The starting design was an antibody Fv directed against a bacterial lipoyl-binding domain-containing protein.

Target sequence: MKVEVLLPQWGMGMSEGTVTEWLKKVGDRVAEDEPLAEIEAEKATQELESPATGILSEILVQNGEDAKVRTVIAIIETDD

Starting design: VH: QITLKESGPTLVKPTQTLTLTCTFSGFSLRTPGQGVSWIRQPPGKALEWLASINYKDKKDYNPSLKSRLTVTKDTSKNQVVLTMTNMDPVDTATYYCARTTYAGFKYWGQGTLVTVSS VL: DIQMTQSPSSLSTSVGDRVTITCRASQDVEYFLAWYQQKPGKAPKLLIYDVDVLRSGVASRFSGSGSGTDFTFTISSLQPEDVATYFCQQSASSSLTFGQGTKLEIK

All structures and effects described here were computed, not measured by experiment. Numbering runs sequentially along each chain. Binder residues are marked VH or VL, and unmarked residues are the target's.

VL Glu30, VL Phe32 and VL Ala92 covered the target's Gln9–Gly13 loop, while VL Tyr31, VL Asp50 and VL Asp52 surrounded Arg70. VH Pro32 and VH Tyr102 lay along the strand from Thr45 to Glu49. VH Arg99, VH Lys106 and VL Arg55 formed salt bridges to an acidic patch of Glu32, Asp33 and Glu49.

## Trial 1

The substitutions were VH Y55F and Y102R with VL E30P and D50T. VH Tyr102 had rested on Pro8 and Trp10, and VL Glu30 had hydrogen-bonded to Gln9 and Gly13. Introduced into the binder, they severely compromised predicted affinity relative to the start. No reliable pose emerged, leaving the cause unresolved.

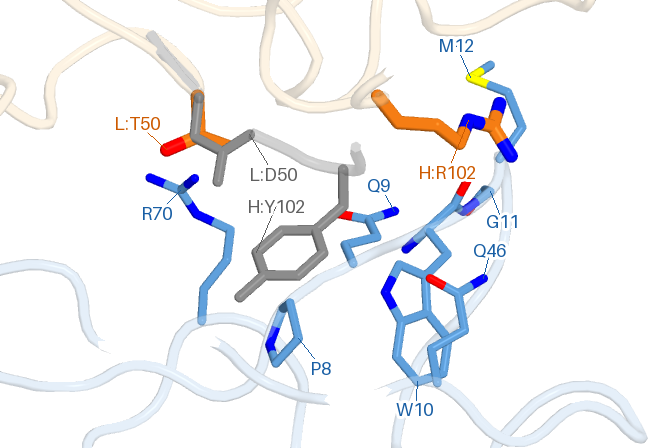
VH Y102R and VL D50T, overlaid on the earlier pose near Pro8, Trp10 and Arg70, with old side chains gray, new ones orange and target residues blue. The close-ups each come from a single predicted structure, whose polar contacts are dashed; the description keeps to bonds found in a majority of the models.

## Trial 2

VH T31Y, Y55H and R99Y came with VL S56M. VH Arg99 had paired with Asp33 and Glu49, and VL Ser56 had touched Ala52. Afterwards, the binder was predicted to hold on far more loosely than the running best. It could not be placed with confidence, though losing a positive charge beside the acidic patch may have contributed.

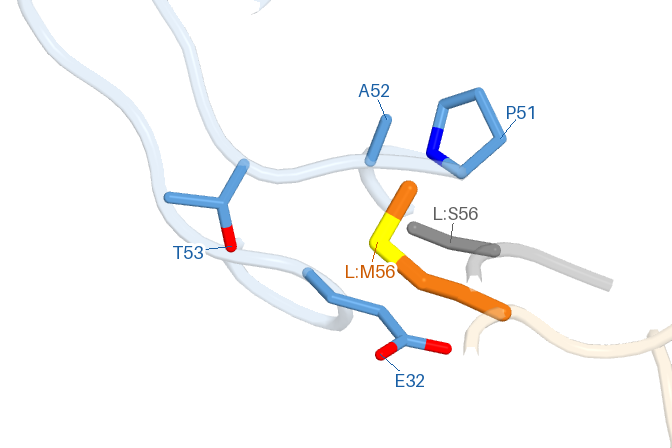
VL S56M near Glu32, Pro51 and Ala52.

## Trial 3

VH T31S was paired with VL F32L. The threonine had leaned on Glu47, and the phenylalanine had spanned Gln9 to Met12. Against the target, this form was predicted to perform better than the running best, and both substitutions were carried forward.

VH Ser31 only grazed Glu47, while VL Leu32 kept Gln9, Gly11 and Met12 but gave up Trp10. A smaller hydrophobic group may have fitted the loop more comfortably, but neither substitution was tested alone.

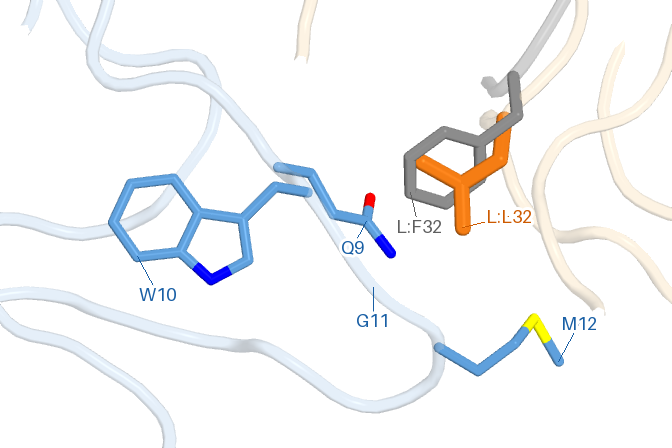
VL F32L beside Gln9, Trp10, Gly11 and Met12.

## Trial 4

In CDR-L1, VL V29F and Y31N replaced a valine that skimmed Met12 and a tyrosine that lay against Arg70. Together they gave a predicted affinity far below that of the running best.

VL Asn31 made a backbone hydrogen bond to Arg70, whose salt bridge moved from VL Asp52 to VL Asp50. VL Phe29 remained marginal, and VL Leu32 lost Met12. The added bulk or the missing ring may have rearranged the loop.

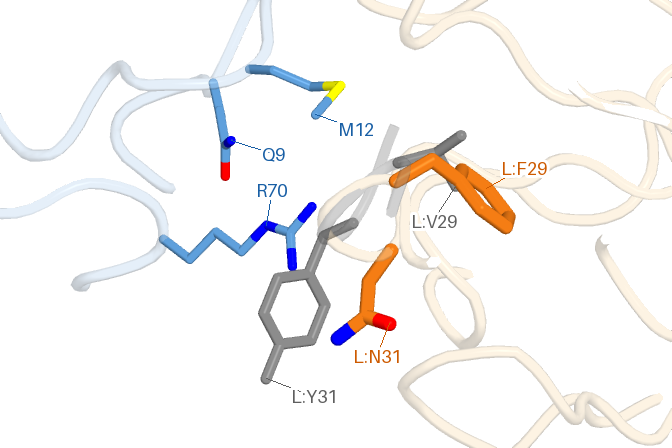
VL Y31N and V29F near Gln9, Met12 and Arg70.

## Trial 5

VH G33K and Y102F accompanied VL Y31F and S56A. VH Gly33 had brushed Thr45 and Gln46, and VH Tyr102 had hydrogen-bonded to the Glu49 backbone. After these substitutions, the modelled grip was far looser than the running best's.

VH Lys33 bonded to the Thr45 backbone, but VH Pro32 lost its strand contacts. VH Phe102 kept Pro8 and Trp10 and, lacking a hydroxyl, dropped the Glu49 bond. Weaker anchoring along the strand was a plausible cause.

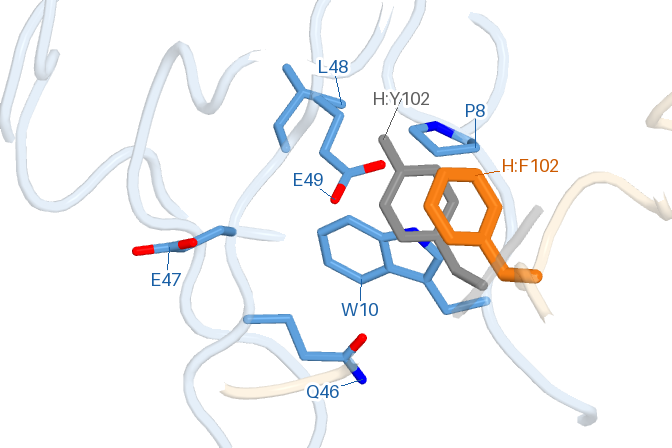
VH Y102F near Pro8, Trp10 and Glu49.

## Trial 6

This trial combined VH R99H, Y102T and K106H with VL D52E. VH Arg99 and VH Lys106 had paired with Glu49 and Asp33, and VH Tyr102 had covered Pro8, Trp10 and Leu48. This form was predicted to perform far worse than the running best. Its pose was uncertain, but mostly neutral histidines would probably replace those charges poorly.

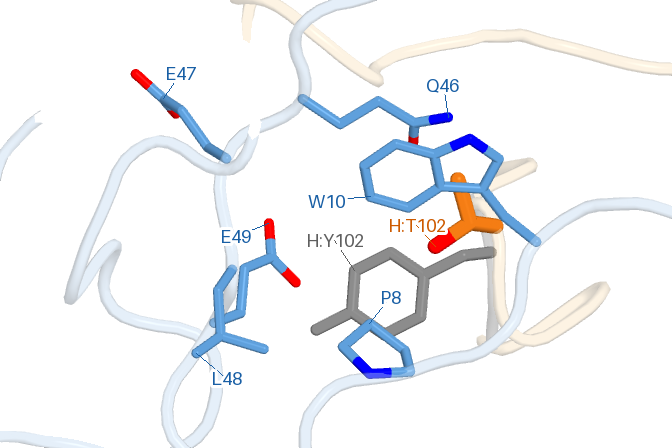
VH Y102T, overlaid on the earlier pose near Pro8, Trp10 and Leu48.

## Trial 7

VH G33N and A103N replaced the glycine beside the strand and a CDR-H3 alanine with no lasting target contact. With both introduced, predicted affinity was roughly conserved, and the running best was retained.

VH Asn33 settled against Gln46 and hydrogen-bonded to the Glu47 backbone, while VH Pro32 lost the equivalent contacts. VH Asn103 found no partner. The exchange apparently came out even.

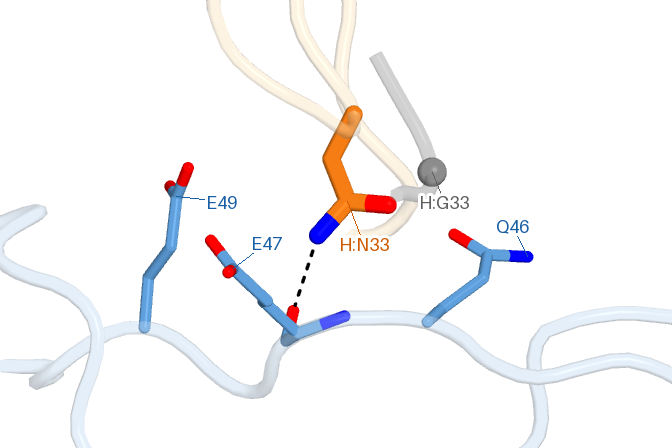
VH G33N beside Gln46, Glu47 and Glu49.

## Trial 8

VL Y31W and D52Q altered two partners of Arg70, the ring against it and the carboxylate paired with it. The binder was then expected to hold on more loosely than the running best.

VL Trp31 still met Arg70, but neutral VL Gln52 made no persistent contact. The lost salt bridge seemed the likelier cause, although it was not isolated.

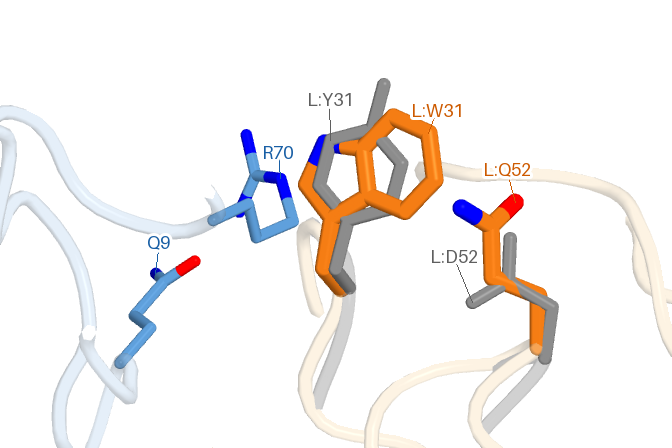
VL Y31W and D52Q near Gln9 and Arg70.

## Trial 9

VH Y55S and Y107A joined VL L32S and D52E. The tyrosines had hydrogen-bonded to Thr45 and Asp33 respectively, and the leucine had covered the Met12 loop. In the prediction, this form performed far worse than the running best.

VL Glu52 preserved the Arg70 salt bridge, but all three shortened side chains lost steady contact. New polar contacts at the acidic patch apparently could not compensate.

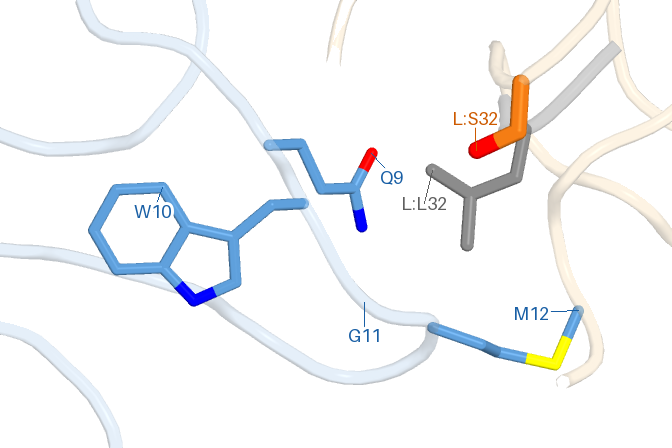
VL L32S beside Gln9, Gly11 and Met12.

## Trial 10

VH G33I and VL E30V put branched hydrophobic side chains in place of the glycine near Gln46 and the glutamate bonded to Gln9 and Gly13. They left computed affinity badly compromised against the running best. No dependable pose was found, although valine's inability to make those side-chain hydrogen bonds may have mattered.

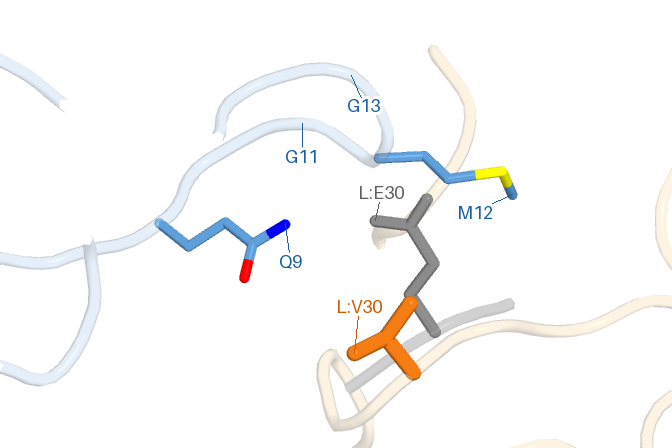
VL E30V near Gln9, Met12 and Gly13.

## Trial 11

VH G33A and VL A92L enlarged the same glycine and a CDR-L3 alanine touching Met12. After both, the binder was modelled as holding on far more loosely than the running best.

VH Ala33 reached Gln46 and VL Leu92 met Met12, but VH Pro32 lost Gln46 and its Glu47 hydrogen bond, and VL Leu32 lost Met12. Each larger residue may have displaced a neighbour, and alanine, unlike asparagine, supplied no replacement bond.

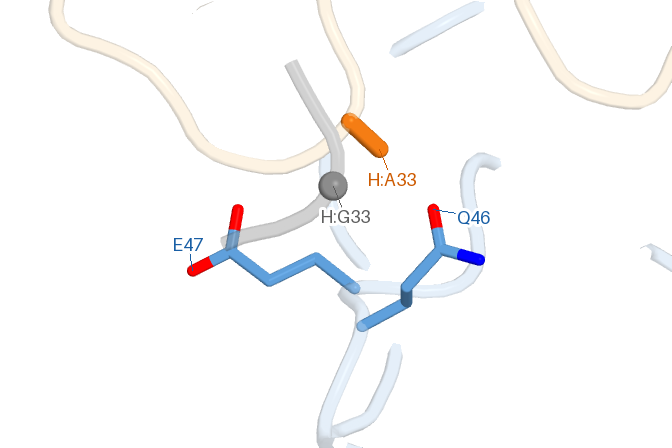
VH G33A beside Gln46 and Glu47.

## Trial 12

VH Y102R and Y107W replaced CDR-H3 tyrosines that had hydrogen-bonded to Glu49 and Asp33. Against the target, this form was computed to perform worse than the running best.

VH Arg102 retained Pro8 and Trp10 but not Leu48 or Glu49. VH Trp107 bonded to Asp33 without packing against it, and VH Pro32 lost its Glu47 bond. A poorer hold on the strand was again plausible.

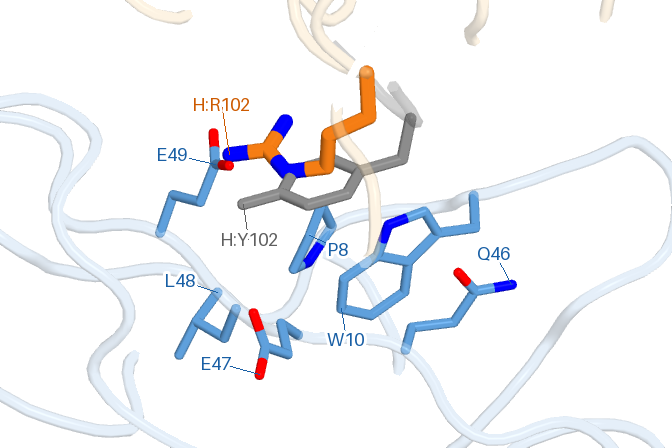
VH Y102R near Pro8, Trp10 and Glu49.

## Trial 13

VH S31H and Y102I changed the serine at the edge of Glu47 and the tyrosine linking Pro8 and Trp10 to the strand. Once introduced, they lowered predicted affinity relative to the running best.

VH His31 stayed peripheral. VH Ile102 touched Pro8, Trp10 and Gln46 but made no bond to Glu49, suggesting that hydrophobic contact alone did not replace tyrosine.

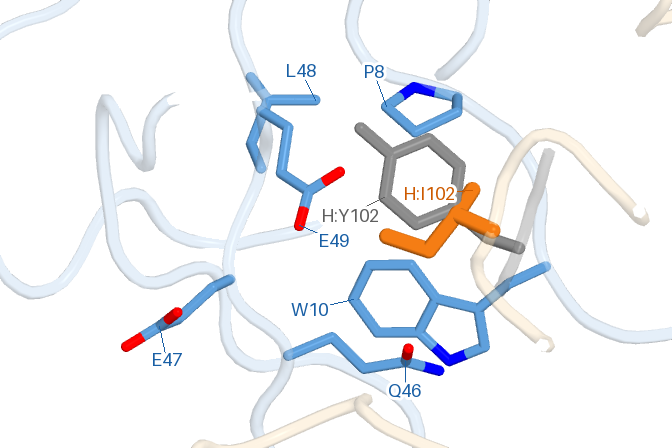
VH Y102I near Pro8, Trp10 and Gln46.

## Trial 14

VH S31R, P32F and G33Y came with VL E30W. VH Pro32 had bonded backbone to backbone with Glu47, and VL Glu30 had engaged Gln9, Met12 and Gly13. The predicted hold became far looser than the running best's. With no trustworthy pose, crowding by the larger side chains remained only a guess.

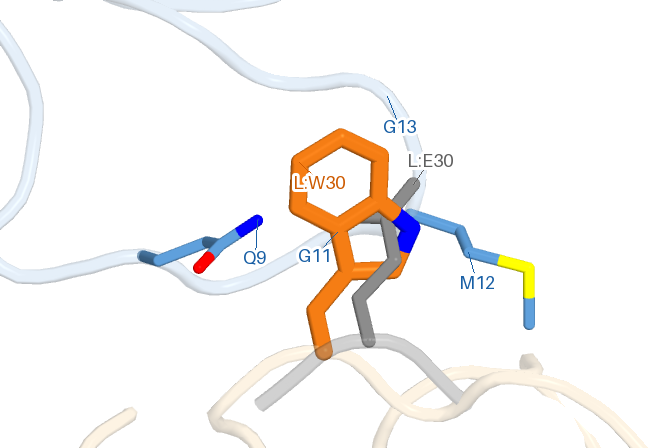
VL E30W near Gln9, Met12 and Gly13.

## Trial 15

The substitutions were VH S28P, G33N, T101S and A103N. Of the old residues, only the glycine had made even light regular contact, at Thr45 and Gln46. This form was predicted to perform better than the running best and replaced it.

VH Asn33 again took over the Glu47 backbone bond, while VH Ser101 and VH Asn103 just reached Glu49 and Pro8. VH Pro28 stayed off the interface. Since the two asparagines alone had been neutral in trial 7, the gain appeared to require VH S28P, VH T101S or both. The contacts did not clearly explain it, though loop shape may have contributed.

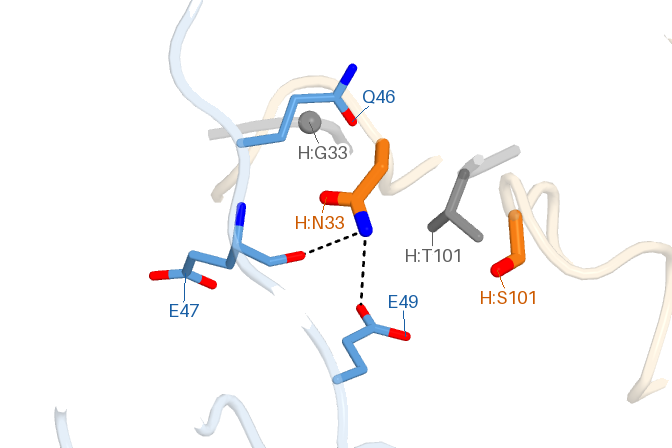
VH G33N and T101S beside Gln46, Glu47 and Glu49.

## The final design and the target's preferences

The overall best came from trial 15 and was predicted to bind far better than the start. It carried VH S28P, T31S, G33N, T101S and A103N, plus VL F32L.

Final design: VH: QITLKESGPTLVKPTQTLTLTCTFSGFPLRSPNQGVSWIRQPPGKALEWLASINYKDKKDYNPSLKSRLTVTKDTSKNQVVLTMTNMDPVDTATYYCARTSYNGFKYWGQGTLVTVSS VL: DIQMTQSPSSLSTSVGDRVTITCRASQDVEYLLAWYQQKPGKAPKLLIYDVDVLRSGVASRFSGSGSGTDFTFTISSLQPEDVATYFCQQSASSSLTFGQGTKLEIK

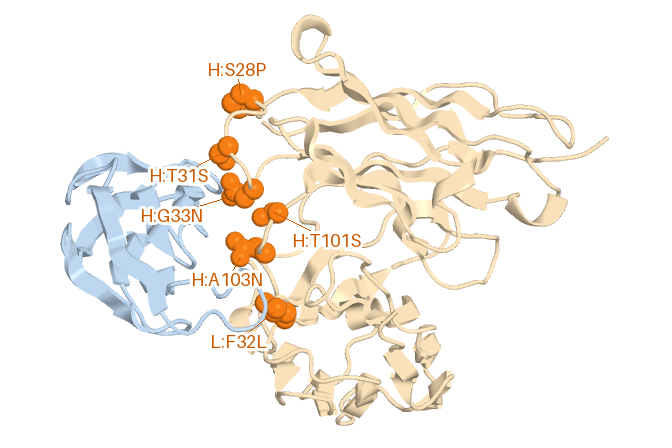
The whole final complex, with the target pale blue, the binder pale orange and side chains that differ from the start as orange spheres.

Along the strand, the predictions favored hydrogen bonds to the target's backbone, supplied by VH Asn33 and by VH Tyr102, whose ring also covered Pro8 and Trp10. At the acidic patch, they favored keeping the positive VH Arg99, VH Lys106 and VL Arg55, with VH Tyr107 bonding to Asp33. The Met12 loop suited polar VL Glu30, hydrophobic VL Leu32 and small VL Ala92, while Arg70 suited aromatic VL Tyr31 and acidic VL Asp52.

The predictions disfavored designs that replaced VH Tyr102 or VL Glu30, removed salt-bridging charges, or added bulk around Met12. Because every trial changed several residues, these preferences remained inferences about individual positions.